# Fitting a minibinder to a DinB-like protein

How does a small protein grip a surface where histidines, greasy side chains and charged groups lie side by side? Covering the nonpolar parts is usually favorable, but any polar group stripped of its water needs a new partner. That was the problem posed by this site on a DinB-like domain-containing protein from Chloroflexota.

Target sequence: MTSRKQAILDRLAESRTYLDQVLDQVGDRWEQQVYSDGLGWTVRQLVAHLADAERGHYLQVTNIAEGKDLIPEDFDVERYNKRVTEKTADVTPTQAREQLATYRQQLNDWLAQLDEAKLDQKGRHASLQIMTVEQILGILSAHEHTHAADIAKALNITL

Starting design, a 92-residue minibinder: GLSPAERFVRRLLAGQLSYFPGLLYDVARDPEERRLFRDVARGRPFSRFTREQRRAIIDGAIAFLRELRELVRDDSTRDFLDEQIRELERLR

All structures and binding effects described here are model predictions, and experiments might show something different.

## Round 1: R11H and T77V

Binder Arg11, in helix 1, rested against target Leu128, while binder Thr77, in helix 5, touched target Ile139. Predicted binding improved, and both mutations were carried forward.

His11 kept the Leu128 contact, and the new valine met target Gln135 and Gly138 as well as Ile139. Replacing a hydroxyl with a methyl plausibly suited this nonpolar spot, although either mutation could have supplied the gain.

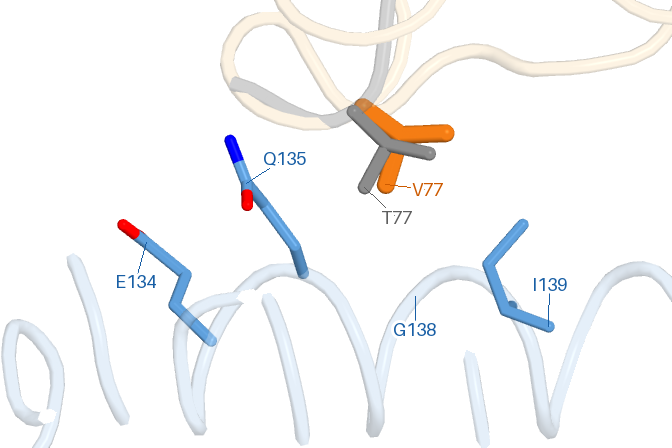
T77V beside target Gln135, Gly138 and Ile139, with the old side chain gray, the new one orange and target residues blue. Only one of the repeated predictions is pictured each time, with dashes for its possible hydrogen bonds; only those that persist from model to model count as bonds in the text.

## Round 2: Y19M and S76A

In the best design so far, binder Tyr19 in helix 1 lay among target His57, His125 and His143. Binder Ser76 in helix 5 touched target Glu134 and made a backbone hydrogen bond to Gln135. The double mutant was predicted to bind better and was kept.

Met19 retained His125 and His143, and Ala76 preserved both of serine's interactions, so that hydroxyl looked dispensable. Flexible methionine may have settled between the histidines more easily than a rigid ring, but its effect was not isolated.

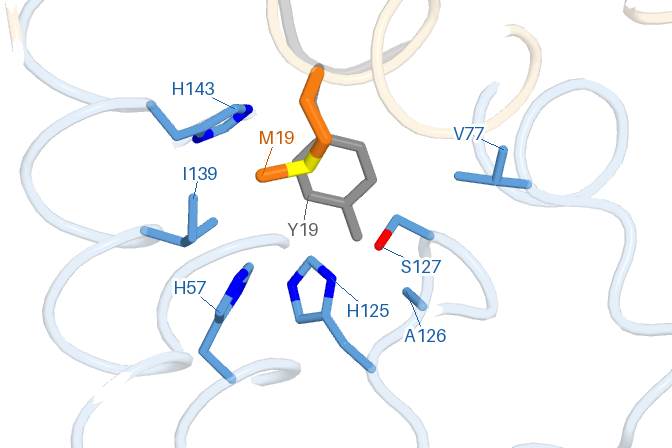
Y19M among target His57, His125, Ile139 and His143.

## Round 3: Y25R

Binder Tyr25, in helix 2, leaned on target Asp37 and hydrogen-bonded to it. Arginine outperformed it in silico and joined the design.

Arg25 formed a salt bridge with Asp37, suggesting that a positive charge suited this carboxylate better than a neutral hydroxyl. Elsewhere, binder Gln16 and Gln84 engaged target Gln129 and binder Met19 reached target Ile139, while binder Arg38 gave up its own bridge to Asp37.

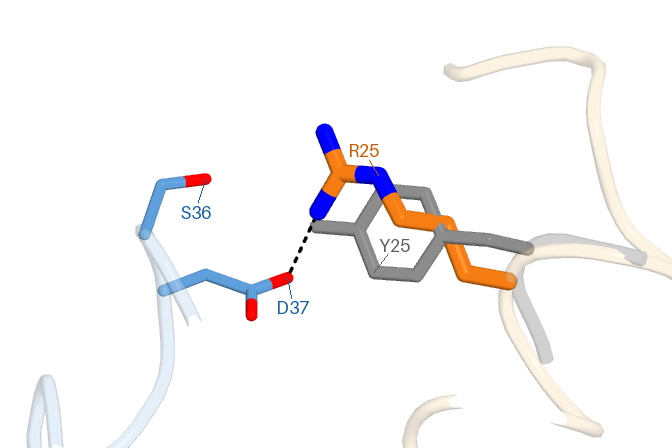
Y25R next to target Ser36 and Asp37.

## Round 4: A14K and V27A

Binder Ala14 in helix 1 grazed target Val77, and binder Val27 in helix 2 had no lasting target contact. Predicted binding was reduced, so the pair was dropped.

Lys14 gained a salt bridge to target Asp76, which left the loss unexplained by contacts. Shrinking Val27 may have loosened the binder's own fold.

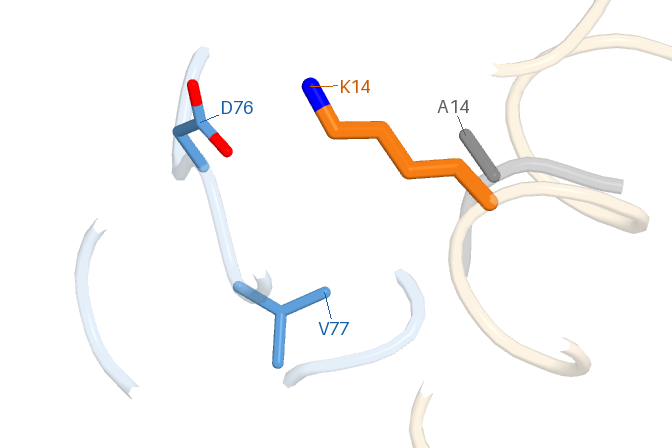
A14K near target Asp76 and Val77.

## Round 5: A14K and R73E

The same lysine substitution came with a change at binder Arg73, a loop residue that bridged to target Glu14 while lying against the positively charged target Arg11. Predicted binding was essentially unchanged, and neither mutation was kept.

Lys14 again paired with target Asp76, while Glu73 found no stable partner. This cast suspicion on V27A in the previous round, and showed that a new salt bridge need not bring a net gain.

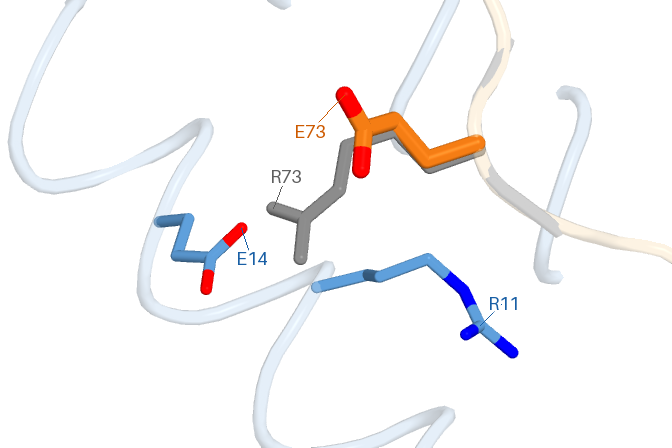
R73E beside target Arg11 and Glu14.

## Round 6: S18N and R73E

Here R73E accompanied a mutation of binder Ser18, in helix 1, which only brushed target Val77. The variant was predicted to bind about as well as the best design so far, which stayed in place.

Asn18 made no persistent contact, and Glu73 sat near the like-charged target Glu14. The bridge from binder Arg25 to target Asp37 also disappeared without evident cost, so that bridge alone may not explain the gain in round 3.

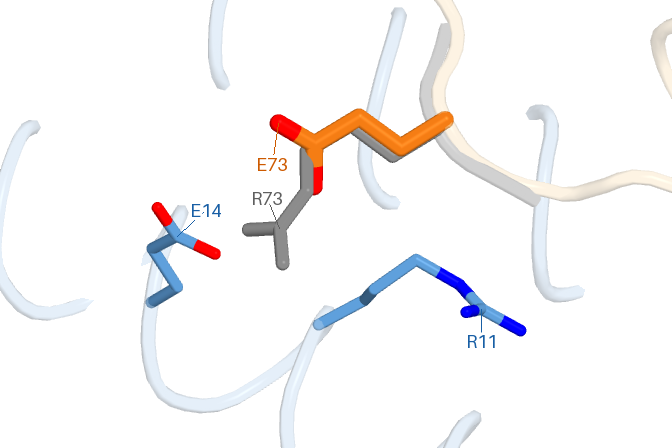
R73E with target Arg11 and Glu14 nearby.

## Round 7: L71V and R73E

Binder Leu71, in helix 4, skimmed target Thr146. Shortening it alongside R73E left predicted binding about the same, and the pair was set aside.

Val71 stayed marginal, Glu73 again approached target Glu14, and binder Asp74 picked up target Gly138. With both charges present on the target here, reversing position 73 probably traded one repulsion for another.

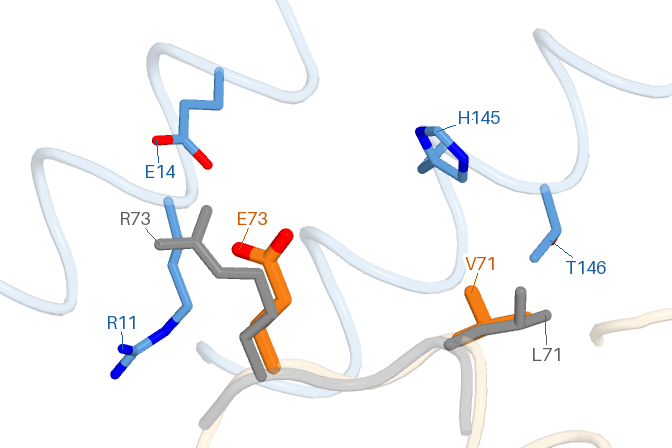
R73E and L71V with target Arg11, Glu14, His145 and Thr146.

## Round 8: R48S

Binder Arg48 occupied a loop with no regular partner on the target. Serine made no appreciable difference to predicted binding and was not adopted. It too stayed clear of the target, presumably why the lost charge mattered little.

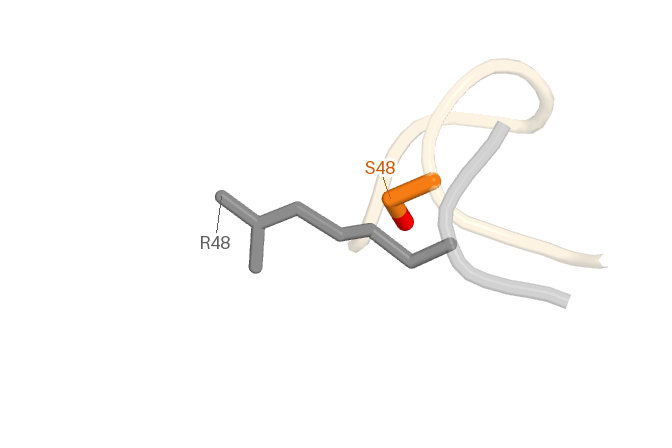
R48S, with no target residue close enough to be drawn.

## Round 9: P21T and R42P

Binder Pro21 in helix 2 nestled against target Tyr35 and His147, and binder Arg42 in helix 3 formed a salt bridge with target Glu78. The mutations were predicted to impair binding severely and were discarded.

The variant could not be placed reliably on the target. Proline can disrupt a helix, and threonine may fit aromatic neighbors less well than proline's ring, so either change could have been responsible.

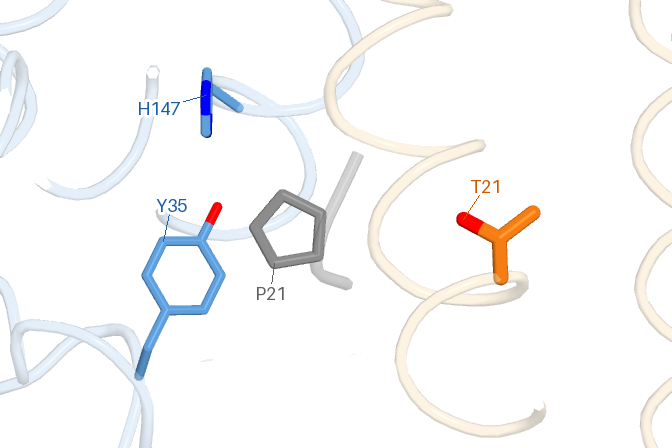
P21T near target Tyr35 and His147, with the variant laid onto the earlier design's pose.

## Round 10: H11I and D74E

Binder His11 contacted target Leu128, while the binder's loop residue Asp74 lightly touched target Arg11 and Gly138. This pair underperformed in silico and was not retained.

Ile11 still met Leu128 and Glu74 remained peripheral, but binder Val77 lost target Gly138. A small shift of helix 5 was one possible cause, though the contacts did not single out either mutation.

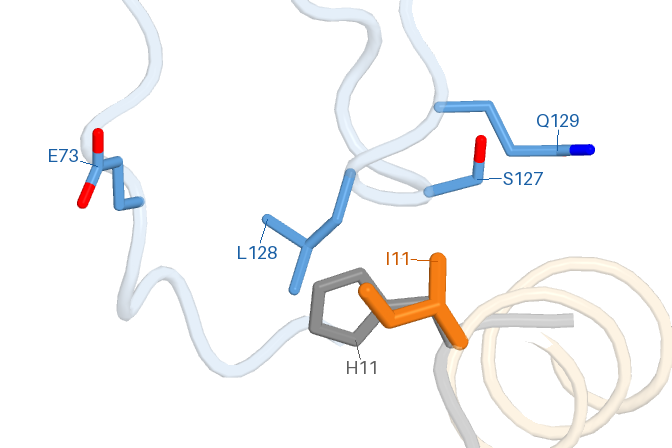
H11I beside target Ser127, Leu128 and Gln129.

## Round 11: F20L

Binder Phe20, in the loop after helix 1, lay across target Ala142, His143 and Thr146. Predicted binding fell sharply with leucine, so phenylalanine stayed.

Leu20 no longer reached Ala142, and its neighbors suffered too: binder Met19 lost target Ile139, and binder Pro21 lost target His147. The broad ring probably both covered the target helix and positioned the surrounding binder segment.

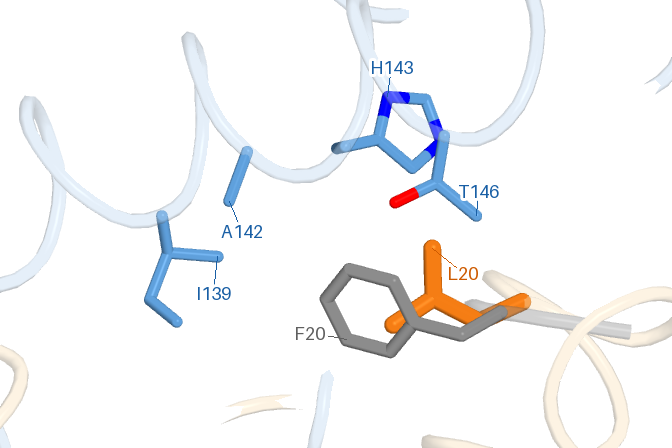
F20L against target Ile139, Ala142, His143 and Thr146.

## Round 12: L71V

Binder Leu71, with its glancing contact to target Thr146, was now mutated alone. Predicted binding was effectively unchanged, and leucine remained. Val71 only grazed target His145 and Thr146, consistent with a tolerant position at the rim.

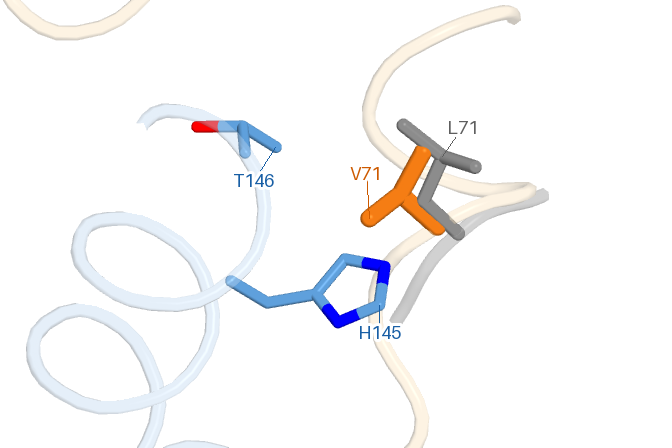
L71V near target His145 and Thr146.

## Round 13: L12F

Binder Leu12, in helix 1, made only faint contact with target Gln129. The phenylalanine variant was predicted to bind far worse and was dropped.

Phe12 itself remained at the fringe, but binder Gln16 and Gln84 both lost hold of Gln129. The bulkier ring may have disturbed the arrangement of helices 1 and 5, which carried those glutamines.

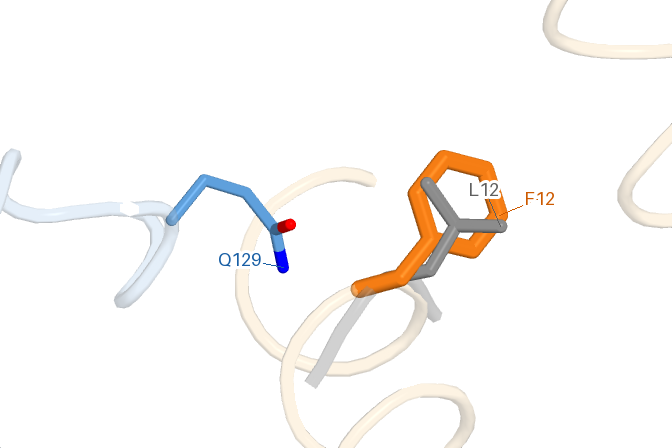
L12F beside target Gln129.

## Round 14: R42D and Q84F

Binder Arg42 paired with target Glu78, and binder Gln84 in helix 5 hydrogen-bonded to target Gln129. Replacing both greatly reduced predicted binding, and neither change was kept.

Asp42 put a negative charge near Glu78, although binder Arg38 took over the salt bridge. Phe84 touched Gln129 without the hydrogen bond, and binder Gln16 lost its contact there. Both charge repulsion and lost polar pairing could have contributed.

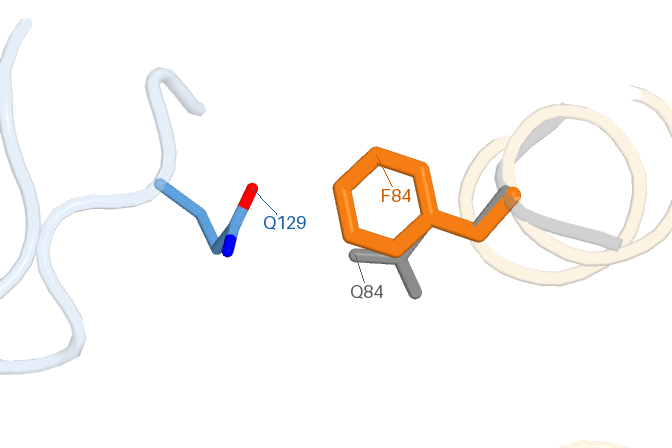
Q84F next to target Gln129.

## Round 15: R73E

Binder Arg73, next to target Arg11 and Glu14, had its charge reversed with no accompanying mutation. The variant roughly matched the best design so far in silico and did not replace it.

Glu73 lost the salt bridge and sat close to Glu14. This supported the idea that the mixed patch had little preference between the two charges.

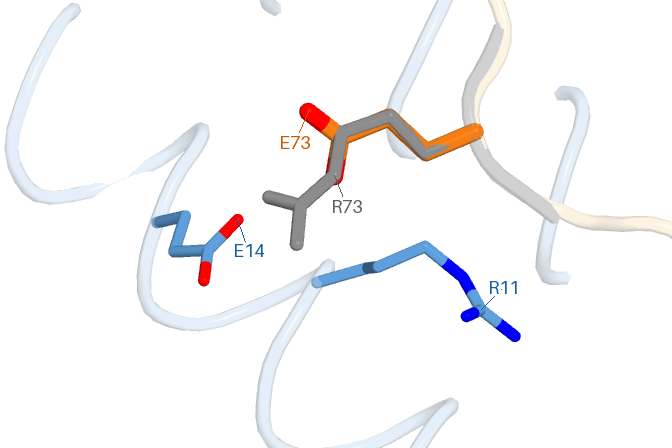
R73E alongside target Arg11 and Glu14.

## Round 16: Q16K and R42P

Binder Gln16 in helix 1 rested on target Gln129, while binder Arg42 bridged to target Glu78. The double mutant underperformed by a wide margin in silico and was discarded.

No dependable binding pose emerged. That had now happened in both variants containing Pro42, pointing toward a disrupted helix 3, although R42P was never tested alone.

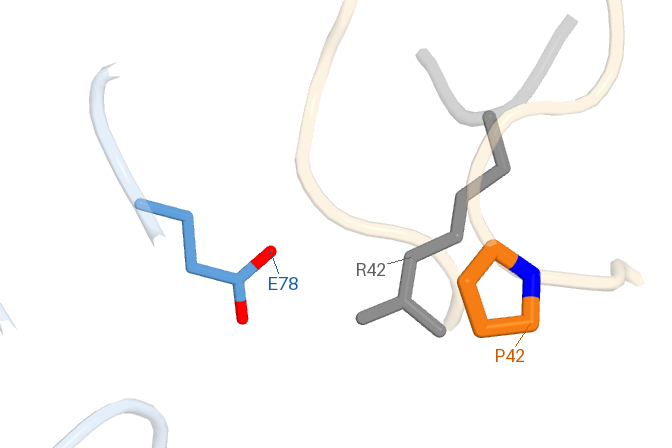
R42P near target Glu78, with the variant laid onto the earlier design's pose.

## Round 17: G15N and M19T

In helix 1, binder Gly15 brushed target Val77 and Ser127, and binder Met19 spanned target His125, Ile139 and His143. Predicted binding was much worse, and the pair was rejected.

Asn15 settled against Ser127. Thr19 kept His143 and gained a backbone hydrogen bond to target His147, but lost His125 and Ile139. Threonine probably lacked methionine's reach, though adding a side chain at position 15 could also have crowded the interface.

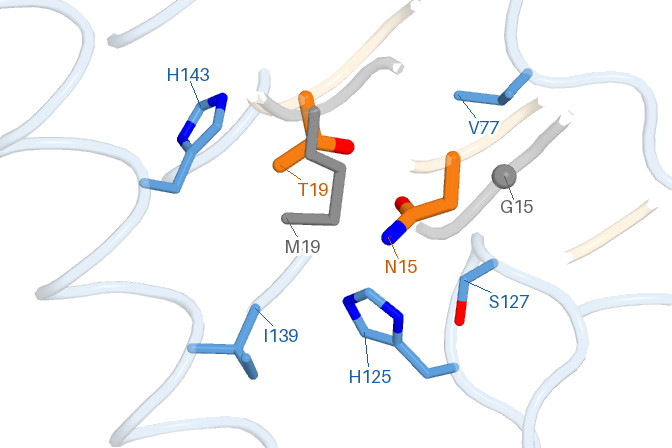
M19T and G15N among target Val77, His125, Ser127, Ile139 and His143.

## The final design

The best design overall carried R11H, Y19M, Y25R, S76A and T77V. It was predicted to bind far better than the starting design, with a confidently modelled interface.

Final sequence: GLSPAERFVRHLLAGQLSMFPGLLRDVARDPEERRLFRDVARGRPFSRFTREQRRAIIDGAIAFLRELRELVRDDAVRDFLDEQIRELERLR

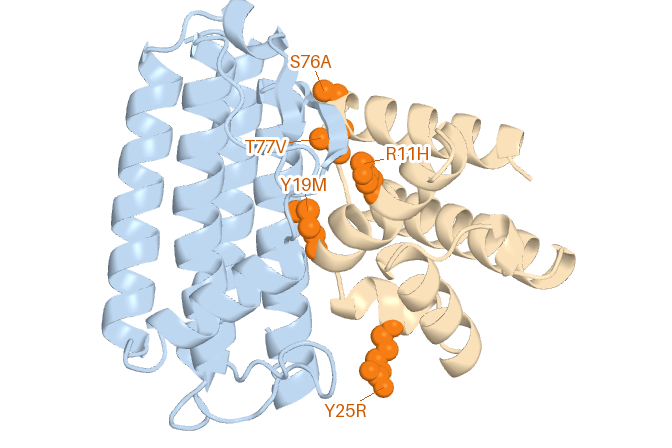
The whole final complex, with the target pale blue, the binder pale orange and side chains that differ from the start as orange spheres.

## What this target wants from a binder

The predictions favored a nonpolar binder segment against the target's histidine-rich surface: a long, flexible Met19, an aromatic Phe20 and a compact Pro21. The evidence was cleanest for Phe20, where even leucine was costly. Binder Ala76, Val77 and Phe80 formed a second nonpolar patch around target Met131, Gln135 and Ile139, while binder His11 covered target Leu128.

Around these patches, the favored design matched polar partners. Binder Gln16 and Gln84 met target Gln129, binder Arg25 and Arg42 paired with target Asp37 and Glu78, and binder Asp26 paired with target Lys153. Binder positions 48, 71 and 73 tolerated the substitutions tried.

The predictions argued against extra bulk at binder position 12 and against losing the ring at 20. With less certainty, because these mutations came in pairs, they also disfavored a short side chain at 19, proline or a negative charge at 42, and giving up the hydrogen bond at 84.